Q: The target is an Hsp20/alpha crystallin family protein from Thermodesulfobacteriota: MARDWFWLSCRHEIDRLFDTLVHTAWGQAPGAAPAWSPAVDVVEEDDRYRIEMDLPGVETNDLNITAEPGALRIEGVRRRRLPGGGTRQHLSERPAGPFRRSFRLPSDADPNTVRARLRDGVLVVEIGKRG

The starting nanobody, numbered sequentially like the target, is: QVQLVESGGGLVQAGGSLRLSCAASGIDFRKYYMAWYRQDPGKQRALVARINNNGYANYDDSVKGRFTISRDNAKNTVHLQMNSLKPEDTAVYYCNAENILSDDEYWGQGTQVTVSS

Predicted complex (target, then binder):
Amino acid sequence: MARDWFWLSCRHEIDRLFDTLVHTAWGQAPGAAPAWSPAVDVVEEDDRYRIEMDLPGVETNDLNITAEPGALRIEGVRRRRLPGGGTRQHLSERPAGPFRRSFRLPSDADPNTVRARLRDGVLVVEIGKRG
Amino acid sequence: QVQLVESGGGLVQAGGSLRLSCAASGIDFRKYYMAWYRQDPGKQRALVARINNNGYANYDDSVKGRFTISRDNAKNTVHLQMNSLKPEDTAVYYCNAENILSDDEYWGQGTQVTVSS
């Protein structure tokens, strides 16, 4: 289940929890389970929300960001480079493969203002507030 | 080479309807947010309607209930159905494509919509 930063305090509102669970379950139903889950920070500023996500080794062409009222989805794939002939891999700990994070957005977040940039392995997503 | 080609503009009486179309080529259409802007002479382009890659639409308050934006990802097209047109809707209408992961933004050449009293 993806959490939005508005609900990270773990407050008890059963109807909203059920709505979140239904959205997350339906979004994951096709069997494309994420192979790893990128770490994120969520920051609220005076006029916007900002999400910073660690995506080392991920290329922009392998990312997709979708925003709607109350929801943001960030998904993509981190490709593993396989060793060439004549090499031996003695340890493989770096996660690779598909990833997906879904967020509940506050009601004042305007999905039509979403901007994002991936630099130095960090994705920054900004979402403006409507007045 | 990216191209956005608008069609469907023209002259119409107040209260009438027009349907604008925009055909996109040279982009991965499913990664782009599509929009219609309009521009009065001497002013900056103003957003009329936007539709994200999941089909969620947002409208300027002046056109809500009268205009409908839609997209067809199979044909790489976006449309603006304009109903109950007013003389204030007279403008050049531009198709816009924006990839929110980059600074990539593309514009069509524009199509004139003129609404007579």
């Amino acid at each position: 289940m993806a959490r939005d930063w508005f609900w990270l305090s773990c407050r008890h509102e059963i109807d909203r929890l059920f709505d979140t669970l239904v959205h997350t379950a339906w979004g994951q139903a096709p069997g494309a389970a994420p192979a790893w889950s990128p770490a994120v920070d969520v920051v609220e500023e005076d006029d916007r929300y900002r999400i910073e996500m660690d995506l080392p080794g991920v290329e922009t062409n392998d990312l997709n960001i979708t925003a709607e009222p109350g929801a943001l989805r960030i998904e993509g794939v981190r490709r593993r480079r396989l060793p060439g002939g004549g090499t031996r891999q003695h340890l493989s700990e770096r996660p690779a493969g598909p990833f997906r994070r879904s967020f509940r957005l506050p009601s004042d977040a305007d999905p039509n203002t979403v901007r994002a940039r991936l630099r130095d392995g960090v994705l920054v997503v900004e979402i403006g507030k409507r007045g | 080479q990216v191209q956005l080609v608008e069609s469907g503009g023209g002259l119409v009486q107040a209260g009438g309807s027009l349907r604008l179309s925009c055909a996109a080529s040279g982009i991965d259409f499913r990664k782009y947010y599509m929009a219609w802007y309009r521009q009065d002479p001497g002013k900056q382009r103003a957003l009329v309607a936007r539709i994200n890659n999941n089909g969620y639409a947002n409208y300027d308050d002046s056109v809500k209930g009268r205009f409908t934006i839609s997209r067809d990802n199979a044909k790489n097209t976006v449309h603006l159905q304009m109903n109950s047109l007013k003389p204030e809707d007279t403008a050049v209408y531009y198709c816009n494509a924006e990839n929110i992961l980059s600074d990539d933004e593309y514009w069509g050449q524009g199509t004139q919509v003129t609404v007579s009293s």

A: Every structure here, and every gain, loss or tie, is a computed estimate rather than a measurement.

Q: The first mutant combines Y33W in CDR1 with L101T in CDR3. Y33 grazes target I65, T66, A67 and P111, while L101 rests against target T60, L63 and I65. What happens?

A: It ranks lower than the starting design, our template, and has no reliable pose. Threonine may cover that largely hydrophobic patch poorly, or tryptophan may be too bulky; the pairing hides which.

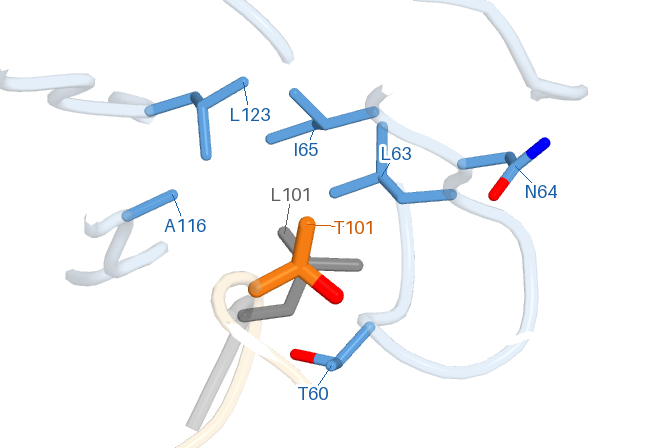
L101T overlaid on the template's pose near target T60, L63 and I65, with the old side chain gray, the new orange and the target blue. Throughout, dashed lines are the polar contacts of just the one model drawn; the discussion ignores those that don't recur across predictions.

Q: In CDR2, N54 touches target T66 and hydrogen-bonds to E68. What about N54V?

A: The ranking is about level, so the template stays. Valine keeps the T66 contact without the hydrogen bond, suggesting that bond is worth little.

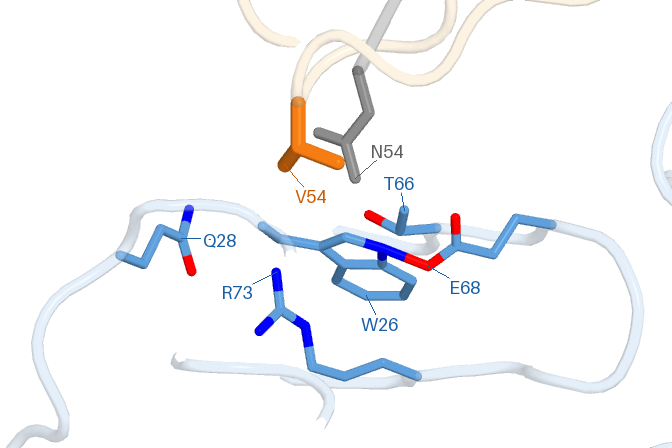
N54V beside target T66 and E68.

Q: Its neighbor N53 hydrogen-bonds to target N64 and T66. How does N53S fare?

A: It ranks lower, with no dependable pose. Serine is probably too short to reach along that target strand as asparagine does.

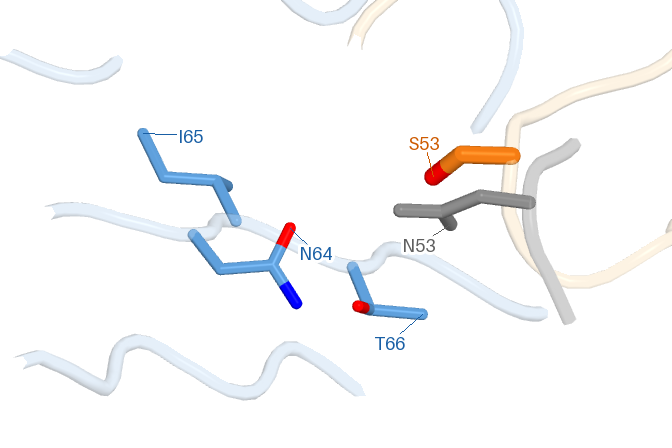
N53S beside target N64, I65 and T66.

Q: Y56, also in CDR2, lies against target E68 and P69. And Y56E?

A: This mutant ranks lower, and its placement is uncertain. Glutamate removes a ring suited to covering proline and may be repelled by E68.

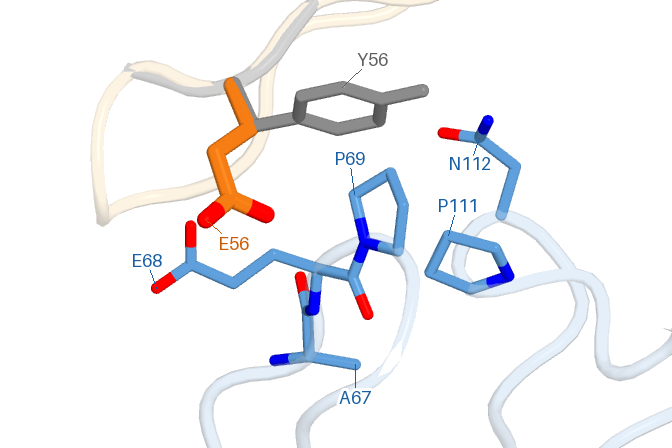
Y56E overlaid on the template's pose near target E68 and P69.

Q: S102 in CDR3 only brushes target A116. What does S102G do?

A: It ranks far higher and becomes the template. The glycine backbone hydrogen-bonds to target R117, and binder Y33 now packs against target N112 and V114, bonding to the V114 backbone. Some contacts go, including binder N53's with target N64 and Y56's with E68. Glycine's flexibility plausibly lets the nanobody settle differently.

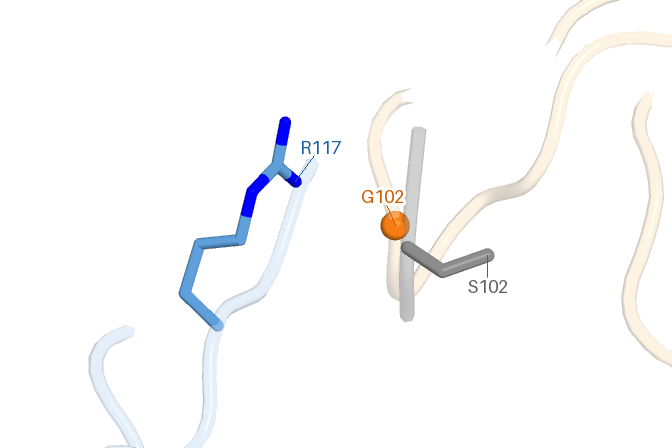
S102G beside target R117.

Q: Besides those contacts, Y33 touches target R115, and N53 bonds to the backbone of target I65. What comes of Y33S with N53R?

A: The pair ranks far lower and yields no trustworthy pose. Losing the ring could leave a gap, and arginine could crowd the strand, but their effects cannot be separated.

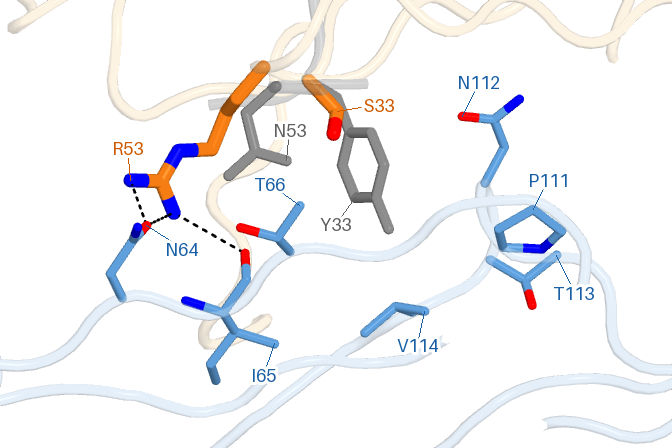
Y33S and N53R with target I65, N112 and V114.

Q: N99 in CDR3 makes only glancing contact with target R115. What about N99A?

A: It ranks higher and is carried forward. Alanine hardly meets R115 either, but binder L101 now packs against target R117, and G102 pairs backbones with target A116, while a few packing contacts fade. The benefit is probably indirect, through the loop's shape.

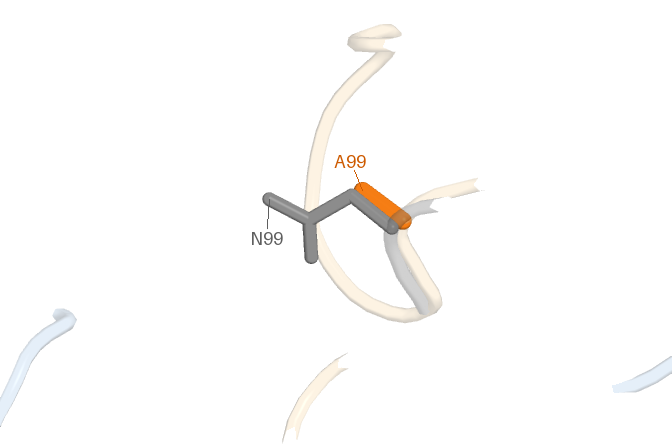
N99A, with no target residue close enough to draw.

Q: Y33 still lies against target N112 and V114 and bonds to the V114 backbone. How does Y33F compare?

A: It ranks far lower. Phenylalanine packs against N112, V114 and R115 but cannot make the hydrogen bond. Since only the hydroxyl is removed, that group appears to be an important anchor.

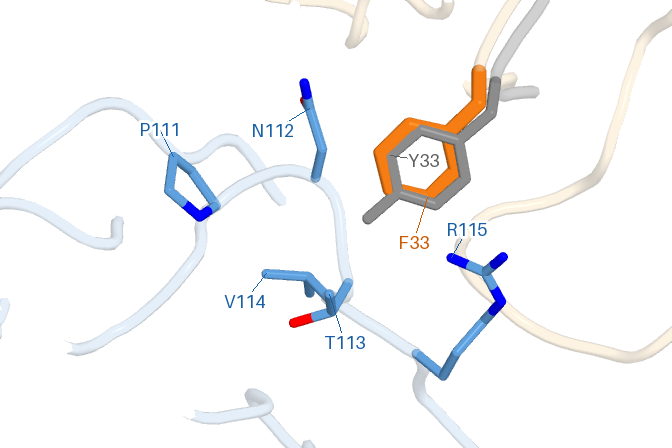
Y33F beside target N112, V114 and R115.

Q: K31 in CDR1 hydrogen-bonds to the backbone of target T60, N61 and L63, while A57 in CDR2 skims target N112. What of K31I with A57T?

A: Together they rank far lower. Isoleucine merely grazes L63, threonine still skims N112, and binder N52 and Y56 lose hydrogen bonds to N112. Losing lysine's amine, well suited to backbone carbonyls, is a likely cause, though A57T may contribute.

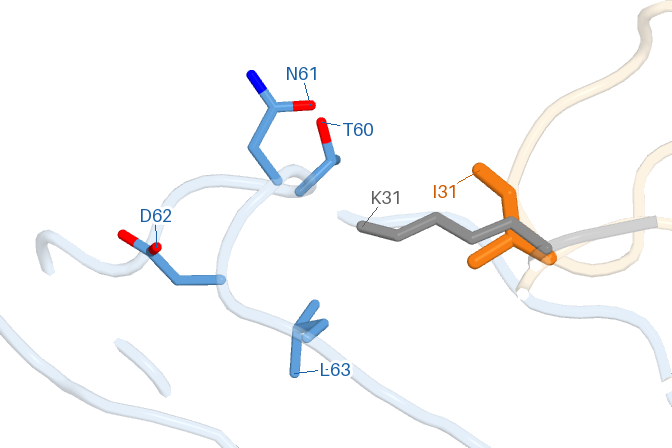
K31I beside target T60, N61 and L63.

Q: R30 in CDR1 scarcely reaches target N64, and N54 now only brushes target W26, T66, A67 and E68. What happens with R30N and N54A?

A: This mutant ranks higher, and both replacements join the template. Both new residues remain peripheral, while binder I100 regains packing against target I65. Trimming the rim may ease the fit, but neither replacement can take the credit alone.

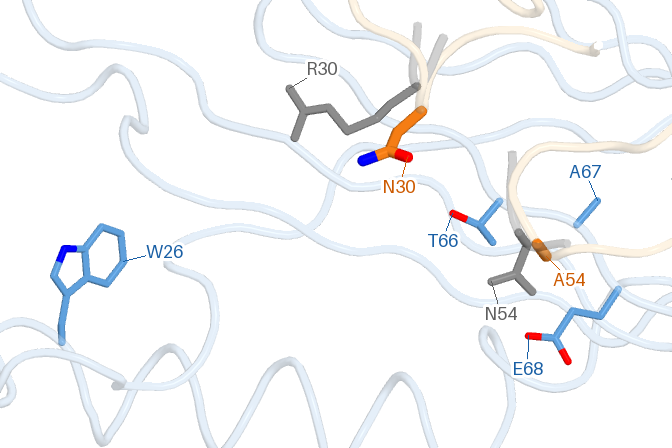
R30N and N54A, with target W26, T66, A67 and E68.

Q: Y33 now bonds to the backbone of both target P111 and V114. I100 in CDR3 touches target I65 and pairs backbones with A116. What about Y33F with I100L?

A: The combination ranks far lower. Phenylalanine loses both hydrogen bonds; leucine keeps the backbone pairing but leaves I65. Y33F alone already causes a large drop, so leucine's share is unclear.

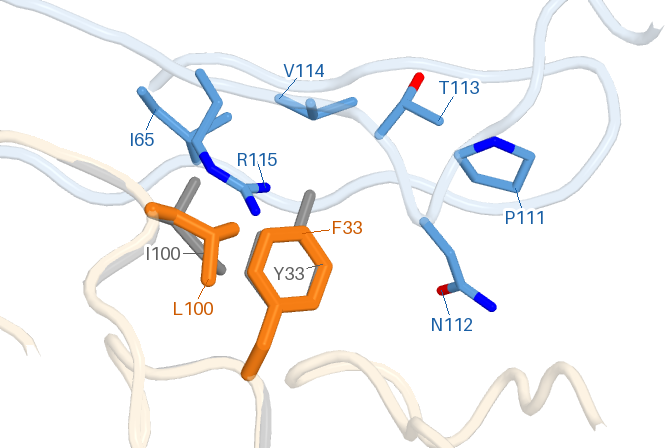
Y33F and I100L with target I65, P111 and V114.

Q: N58 in CDR2 rests on target N112, and D103 in CDR3 forms a salt bridge with target R117. How do N58I and D103L fare together?

A: They rank lower. Isoleucine still meets N112, but leucine finds no lasting partner, and binder N52 loses its bond to N112. The missing salt bridge is a plausible cause, though it is not isolated.

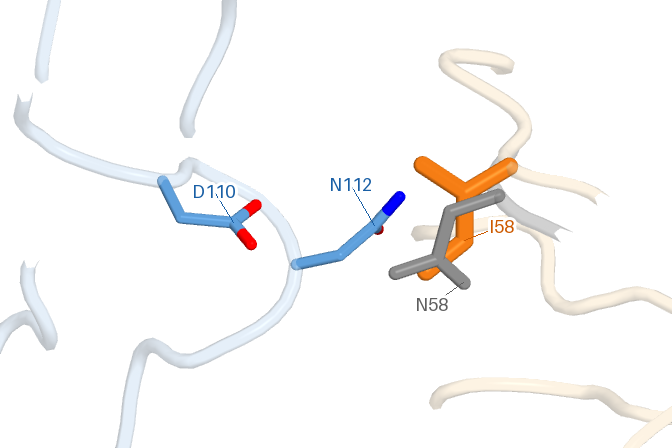
N58I beside target D110 and N112.

Q: R50 in CDR2 sits near target R115, positive charge beside positive charge. What does R50D do?

A: It ranks lower, although the like-charge pairing disappears and aspartate hydrogen-bonds to target N112. The contacts do not explain this; arginine might help support the binder's own loops.

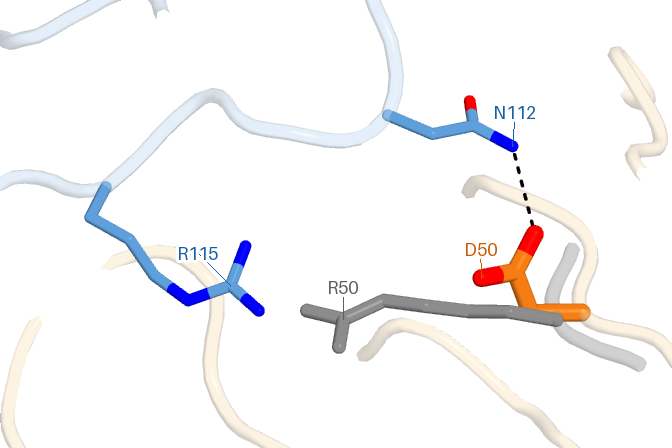
R50D beside target N112 and R115.

Q: And Y33W alone, where tyrosine packs against target N112 and V114 and bonds to the P111 and V114 backbone?

A: That mutant ranks far lower. Tryptophan retains only the V114 packing, and binder N52 again loses its bond to target N112. The larger ring apparently cannot reproduce tyrosine's fit or its hydroxyl's bonds.

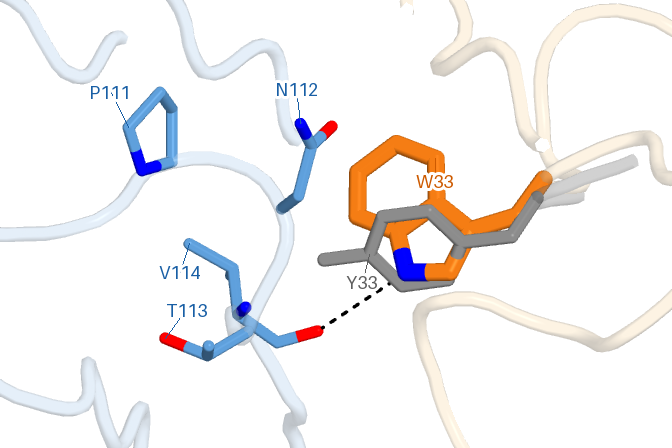
Y33W beside target P111, N112 and V114.

Q: What about I100Y, given isoleucine's contact with target I65 and backbone pairing with A116?

A: It ranks lower. Tyrosine keeps both and adds hydrogen bonds to target N64 and the I65 backbone, so the contacts alone do not account for the drop. Burying a larger, more polar group may carry a cost.

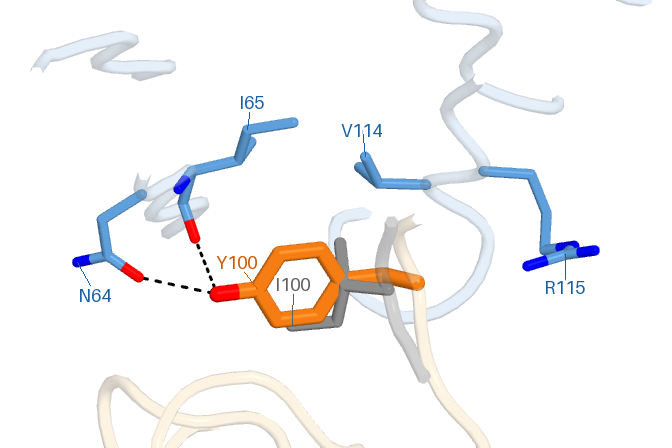
I100Y beside target N64 and I65.

Q: Which design comes out best overall?

A: The template carrying R30N, N54A, A99 from N99A, and G102 from S102G ranks far higher than the start and has a confidently predicted interface: QVQLVESGGGLVQAGGSLRLSCAASGIDFNKYYMAWYRQDPGKQRALVARINNAGYANYDDSVKGRFTISRDNAKNTVHLQMNSLKPEDTAVYYCNAEAILGDDEYWGQGTQVTVSS

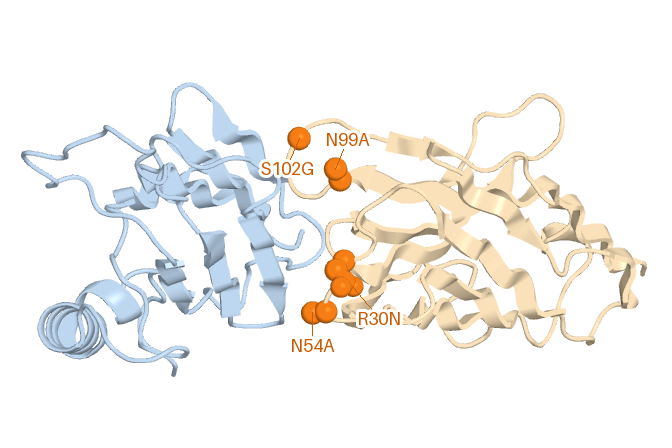
The final complex, with the target pale blue, the binder pale orange and the changed side chains as orange spheres.

Q: What does this target want from a binder?

A: The predictions favor hydrogen bonds to its exposed backbone. Binder Y33 is the clearest case, with its hydroxyl reaching target P111 and V114. Binder K31 supplies an amine for target N61 and L63, while N52 and N53 offer compact amides to target A67 and I65.

In CDR3, they favor aliphatic I100 and L101 against target I65 and L63, a small A99, and glycine at 102, with the backbones of I100 and G102 pairing with target A116. Acidic binder residues E98 and D103 meet target R115 and R117, although neither is tested alone. Binder Y56 provides a ring over target P69, P111 and N112, while position 54 tolerates small nonpolar side chains.

On the binder, the predictions argue against replacing Y33, shortening N53, making positions 50 or 56 acidic, or putting tyrosine at 100. Extra hydrogen bonds or better-matched charges do not by themselves ensure a higher rank.